The target was Coenzyme PQQ synthesis D from Acidobacteriaceae.

Target sequence: MNLDSVPRLSLGCRLHPGGEALLIPEGALNLKGPAREVLARLDGKRSIAEIAADLLGEFPGVPAELIQQDVLALLERMQQRGVIRYEP

Starting minibinder sequence: SNGMTPEEQLAFLQKEIKRARKEKLSKRKRRSLKRLEKYLARLEKAMKRLKELEEEESEAEEAKEERRRLEEERQGLIFRMMNLLQSMNLD

Backbone model:
């Protein structure tokens, strides 16, 4: 997974309308802080780089490189948990 | 924002780090906890200095620039700590 990867939620997973939880087959996974904003932007169309660029508006004091690095790390963990997938 | 003030976010992070210290953690999670502890010390220092600057009420450009830098550092530290904590809790 890299900045050019295009992530999306795995089948059977969806963001709760309130944004506080990720609904998965096993129940609900609580979302904290920036994770809600990241998952809300998974549309299967935007790359991780594009998602990170969009997040600058939500986190204006955070350096762009830090957003990219941390978003990538978060999505890698979520992929390992099986709640996201990505294409090249 | 998620509706929490920076002070509420700090209290939440302090509580979560305290809880993590009492757990048996994998080697990877222990490394992440060490990083969280270093970030926490920086966050506490930045927020203390921001409070001091508010009490000083200086209009000097140097004080305004220091405030701006510290506000950016505070936001960046919280962002990074929340993401790291989220990642630790996904295992």
């Amino acid at each position: 997974m890299n900045l050019d990867s295009v992530p999306r939620l795995s089948l059977g997973c969806r963001l709760h309308p309130g944004g506080e939880a990720l609904l998965i087959p096993e129940g609900a996974l609580n979302l904290k802080g920036p994770a809600r904003e990241v998952l809300a932007r998974l549309d299967g169309k935007r790359s991780i780089a594009e998602i990170a660029a969009d997040l600058l508006g939500e986190f204006p004091g955070v350096p762009a490189e830090l957003i990219q690095q941390d978003v990538l790390a978060l999505l890698e963990r979520m992929q390992q948990r099986g709640v996201i997938r990505y294409e090249p | 924002s998620n509706g929490m003030t920076p002070e509420e976010q700090l209290a939440f992070l302090q509580k979560e780090i305290k809880r993590a210290r009492k757990e048996k953690l994998s080697k990877r999670k222990r490394r992440s906890l060490k990083r969280l502890e270093k970030y926490l010390a920086r966050l506490e220092k930045a927020m203390k200095r921001l409070k001091e600057l508010e009490e000083e009420e200086s209009e000097a450009e140097e004080a305004k620039e220091e405030r701006r830098r510290l506000e950016e550092e505070r936001q960046g530290l919280i962002f990074r700590m929340m993401n790291l904590l989220q990642s630790m809790n996904l295992d």

All structures and binding outcomes described here were predicted by computation, not measured.

## Design 1: F79V

F79V ranked far lower than the starting binder, which served as the first reference. On binder helix 3, F79 had nestled among target P34, F59, V62, L66, I67 and D70, a mostly hydrophobic patch. The variant could not be placed reliably on the target. Valine is also hydrophobic, but was probably too short to fill the space of the ring.

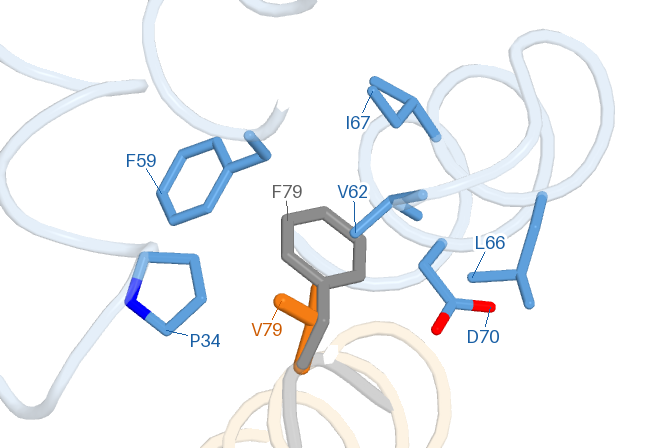
F79V is overlaid on the reference pose near target P34, F59 and I67, with the old side chain gray, the new one orange and target residues blue. Throughout, dashed lines are the polar contacts of just the one model drawn; some don't hold up in repeat predictions, and the text doesn't count them.

## Design 2: Q75Y/R80L

With Q75Y/R80L, predicted affinity fell sharply. Binder Q75 had lain against target F59 and V62 and hydrogen-bonded to the G61 backbone. Binder R80 had touched target L66, hydrogen-bonded to Q69 and formed a salt bridge with D70. Leucine can make neither polar interaction, a plausible cost, but no dependable complex emerged and the two substitutions could not be judged separately.

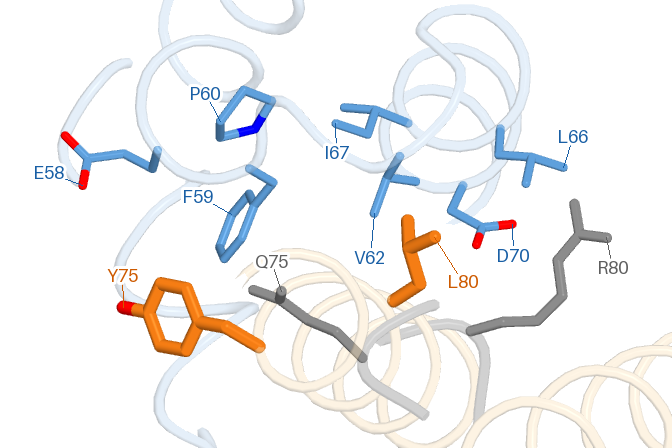
Q75Y/R80L is shown with target F59, V62, L66 and D70.

## Design 3: F79I/R80Y

F79I/R80Y ranked much worse than the reference, and its binding geometry was uncertain. Isoleucine lacks the flat ring that had met the hydrophobic patch, while tyrosine lacks the charge that had paired with target D70. Either loss might have been enough.

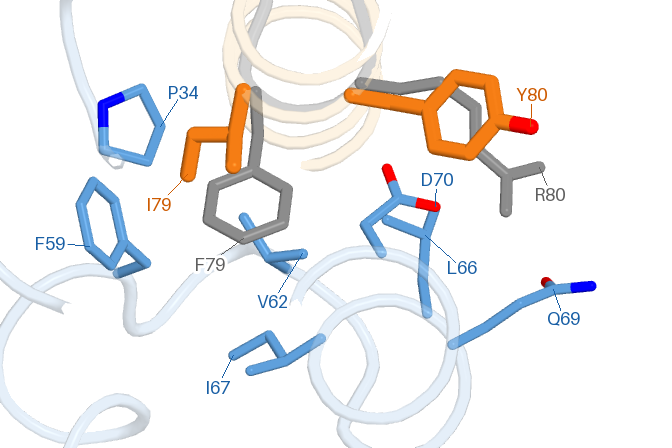
F79I/R80Y is laid onto the reference pose beside target F59, L66, Q69 and D70.

## Design 4: F79Y/L90I

The pair F79Y/L90I was predicted to destabilize the complex greatly, leaving no trustworthy pose. Tyrosine kept the ring but may have brought a hydroxyl into nonpolar surroundings. Near the end of helix 3, binder L90 had rested on target R77 and M78, where isoleucine's different branching may have fitted poorly. Neither explanation was tested alone.

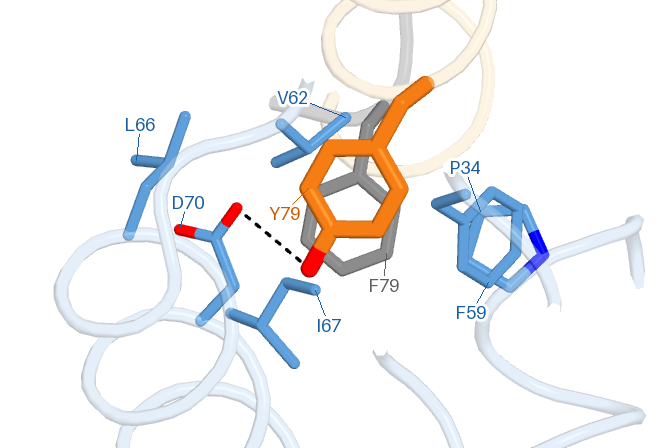
F79Y appears among target P34, F59, V62, L66, I67 and D70.

## Design 5: L90G

L90G alone ranked far lower, with no reliable bound arrangement. Glycine removed the side chain that had contacted target R77 and M78, and it also tends to loosen helices. Lost packing, a frayed helix end or both could have accounted for the drop.

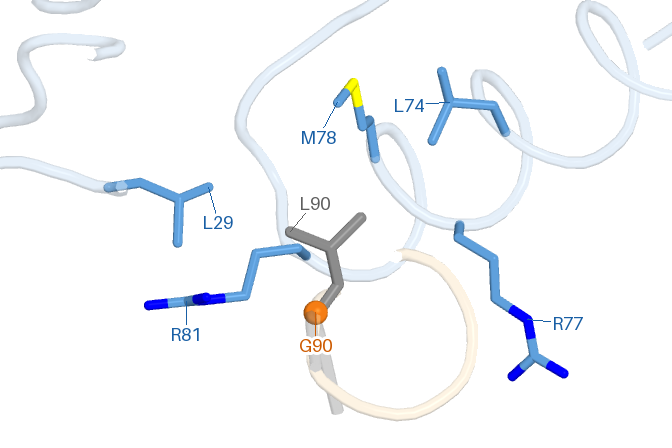
L90G is superimposed on the reference pose near target L29, R77, M78 and R81.

## Design 6: L85Q/L90W

Predicted affinity fell steeply for L85Q/L90W. Binder L85 had made no persistent target contact, which cast suspicion on the bulky tryptophan replacing leucine beside target R77 and M78. Crowding remained a guess, however, because the variant's placement was uncertain and L85Q might have affected the binder's own fold.

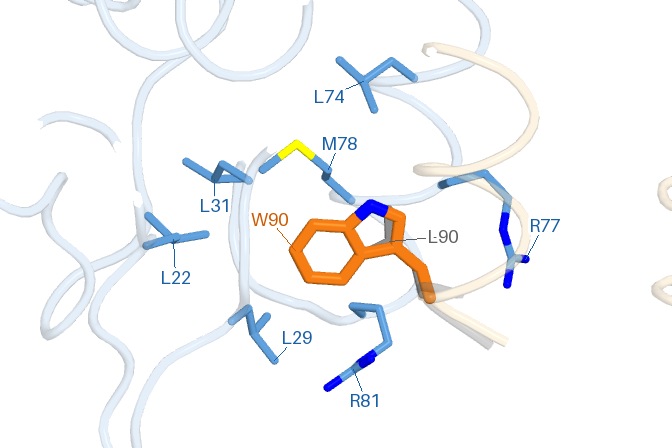
L90W is shown with target L29, L31, R77 and M78.

## Design 7: S87I

S87I ranked higher and became the new reference. On binder helix 3, serine had only grazed target L74 and R77, whereas isoleucine packed against both and against A73. The larger nonpolar side chain probably filled unused space along the target helix. Nearby, binder N83 gained a hydrogen bond to the backbone of target D70 and lost contact with P34.

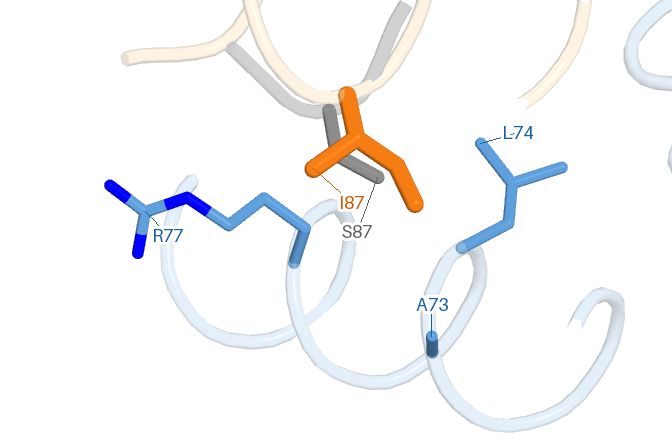
S87I faces target A73, L74 and R77.

## Design 8: S1T/G76D

Adding S1T/G76D to the new reference gave a far worse ranking. Binder residue 1 brushed target R36 as either serine or threonine. Binder G76 had scarcely reached target G61 and V62, while aspartate pressed against V62. A carboxylate is costly to strip of water beside a nonpolar group, making G76D the likelier cause, though this pair could not establish it.

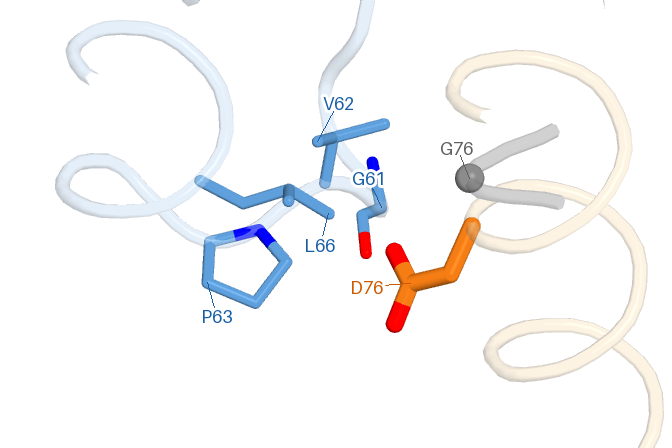
G76D is drawn beside target G61, V62, P63 and L66.

## Design 9: R80M/Q86R

R80M/Q86R was predicted to destabilize the complex severely, and no convincing pose was found. Methionine could not keep binder R80's salt bridge to target D70. Binder Q86 had hydrogen-bonded to the backbone of target N30 and K32 while fitting among L31, A35 and L74. A longer, charged arginine may not have suited that niche, but the blame could not be divided.

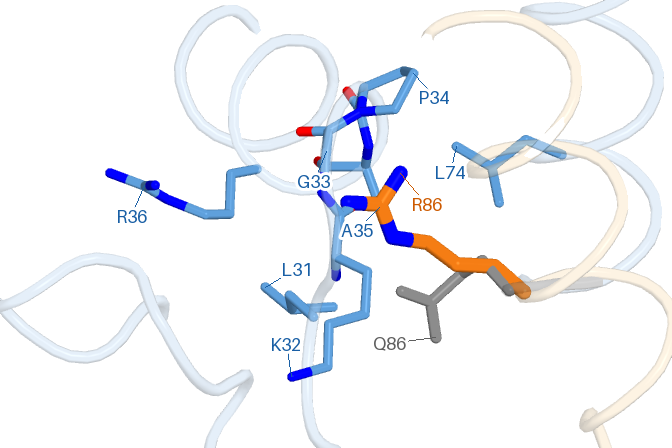
Q86R is overlaid on the reference pose near target L31, K32, A35 and L74.

## Design 10: E72H/N89D

Predicted affinity rose with E72H/N89D, and both substitutions were carried forward. Binder residue 72 touched target G61 before and after. Binder N89 had made only glancing contact with target R81, whereas D89 formed a salt bridge with target K32. Binder F79 and L90 also picked up contacts with target L66 and L29, respectively. The new charge pair was a plausible source of the gain, although it was not isolated here.

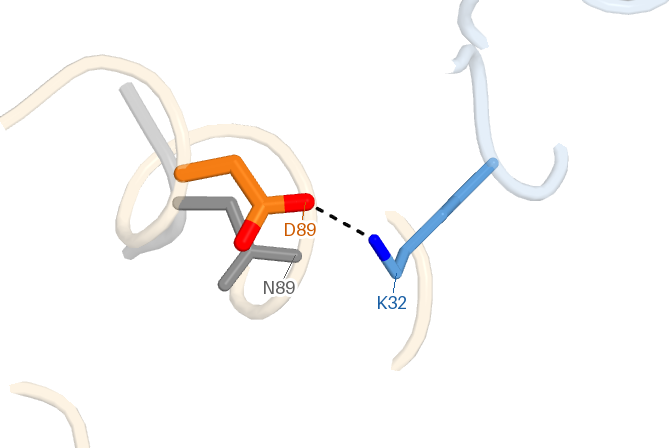
N89D is shown with target K32.

## Design 11: Q75A/L84I

Q75A/L84I was predicted to stabilize the complex and became the reference. Binder residue 75 gave up its packing against target F59 and V62 and its hydrogen bond to the G61 backbone, and simply rested on G61. Binder residue 84 had no lasting target contact in either form. These contacts did not explain the improvement. Alanine's preference for helices may have helped, but so might the change at 84.

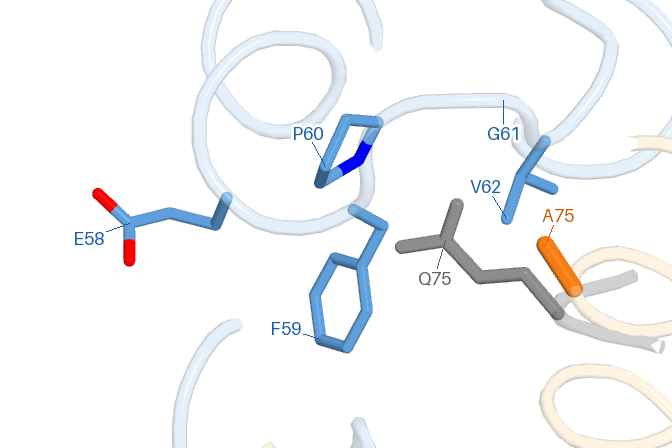
Q75A appears beside target F59, G61 and V62.

## Design 12: F79N/Q86R

F79N/Q86R ranked far below the reference and could not be positioned with confidence. Binder F79's ring, which had covered the hydrophobic patch, gave way to a small polar amide. Binder Q86, which had bonded to the backbone of target N30 and K32, again became arginine. Both sites may have suffered, although Q86R was never assessed alone.

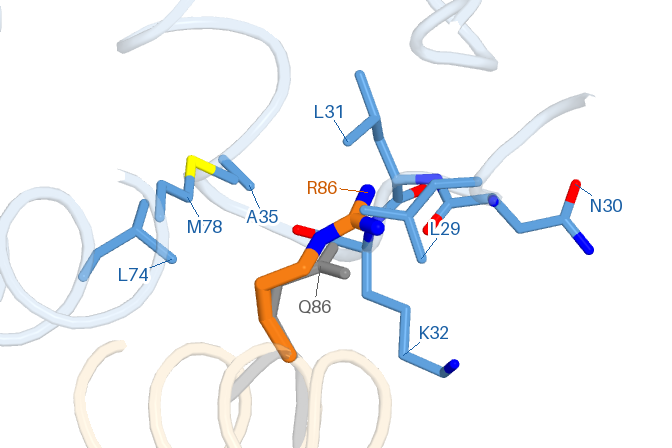
Q86R is laid onto the reference pose among target N30, L31, K32 and L74.

## Design 13: G76D

With G76D by itself, predicted affinity fell a long way. Binder G76 had lightly touched target V62 and L66. Aspartate packed against L66, and binder A75 lost its contact with target G61. The penalty therefore did not require S1T. In both designs, added bulk and charge beside a hydrophobic residue apparently outweighed the extra contact.

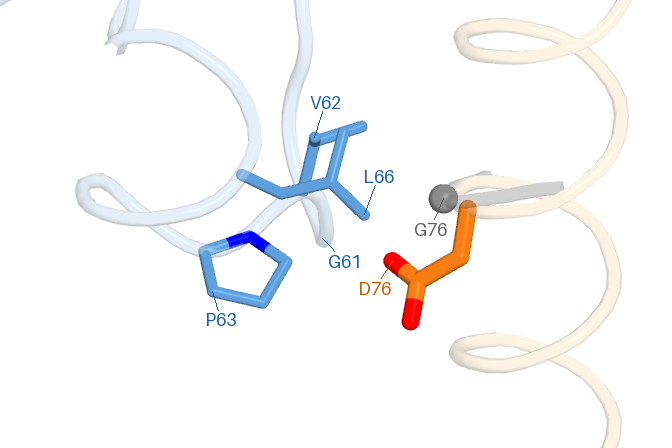
G76D is shown near target G61, V62, P63 and L66.

## Design 14: N83W

N83W ranked much lower. Binder N83 had lain against target D70 and hydrogen-bonded to its backbone. Tryptophan lost that bond but spread across target P34, V38, D70, V71 and L74. Meanwhile, binder A75 parted from target G61, binder F79 from target L66, and binder R80 lost its hydrogen bond to target Q69. The large ring seemed to gain its own contacts at its neighbors' expense.

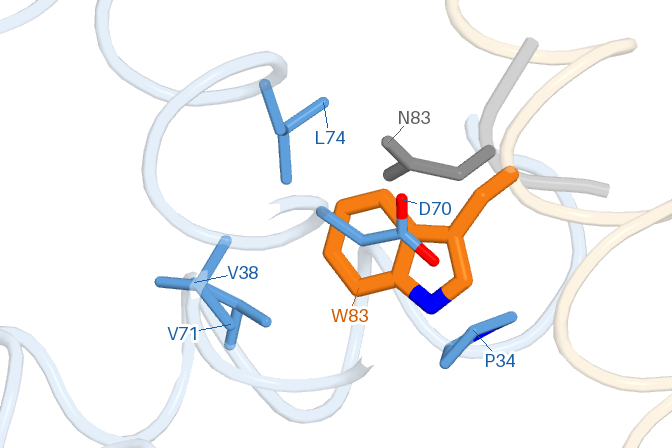
N83W is drawn with target P34, V38, D70, V71 and L74.

## Design 15: H72E/M82F

H72E/M82F left predicted affinity about the same and was not kept. Binder residue 72 moved from target G61 to P63, and binder residue 82 from target G33 and P34 to K32 and G33. Binder A75 and R80 gained packing with target V62 and D70, respectively, while F12 on binder helix 1 lost target K32. The exchanges appeared roughly to balance.

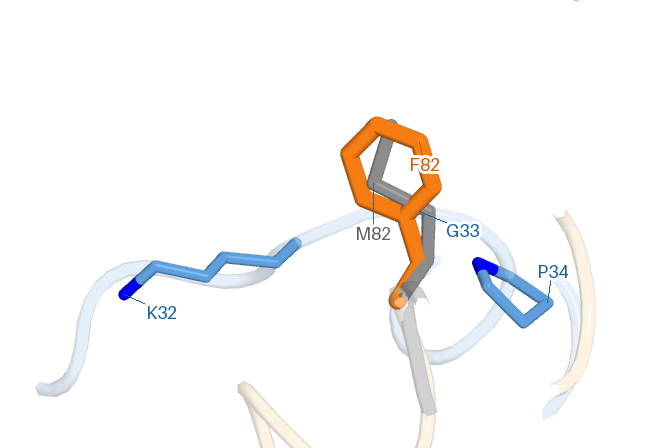
M82F appears alongside target K32, G33 and P34.

## Design 16: H72E

H72E alone ranked about level with the reference, which was retained. The restored glutamate again met target P63 instead of G61, with the same added packing by binder A75 and R80. This suggested that M82F had also been nearly neutral, and that N89D had supplied most of the gain in design 10.

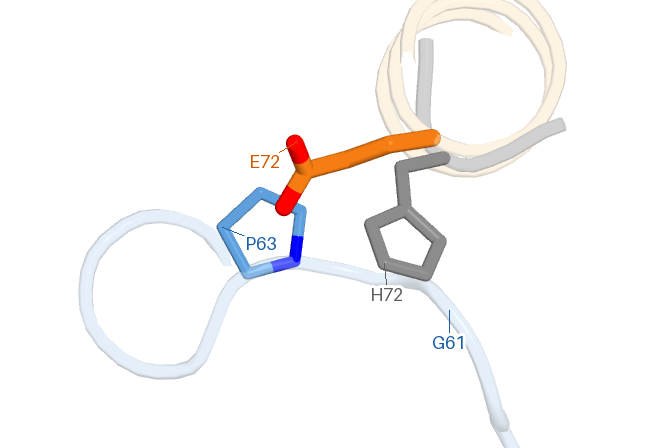
H72E is shown with target G61 and P63.

## The final binder and the target's preferences

The best overall was design 11, which carried E72H/Q75A/L84I/S87I/N89D and ranked far higher than the start.

Final sequence: SNGMTPEEQLAFLQKEIKRARKEKLSKRKRRSLKRLEKYLARLEKAMKRLKELEEEESEAEEAKEERRRLEHERAGLIFRMMNILQIMDLD

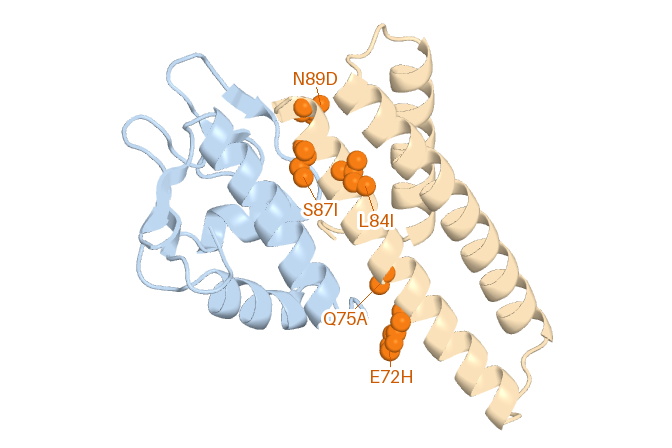
The whole final complex is shown with the target pale blue, the binder pale orange and side chains that differ from the start as orange spheres.

The predictions favored an interface carried by binder helix 3, with nonpolar side chains of the right shape: phenylalanine at 79 for the patch around target F59 and I67, isoleucine at 87 against target A73, L74 and R77, and leucine at 90 against target L29, R77, M78 and R81.

The favored designs also kept matched polar groups. Binder R80 engaged target Q69 and D70, binder N83 and Q86 bonded to the target backbone, and binder D89 paired with target K32. Support for binder positions 80, 86 and 89 came from paired substitutions, as did that for alanine at 75. Position 72 accepted histidine or glutamate, and 82 appeared to accept methionine or phenylalanine.

The clearest changes to avoid in the binder, according to the predictions, were shrinking F79 to valine, removing the L90 side chain, putting aspartate in place of the small G76, and enlarging N83 to tryptophan. Every other replacement tried at 79, 80, 86 or 90 also belonged to a design that ranked far lower.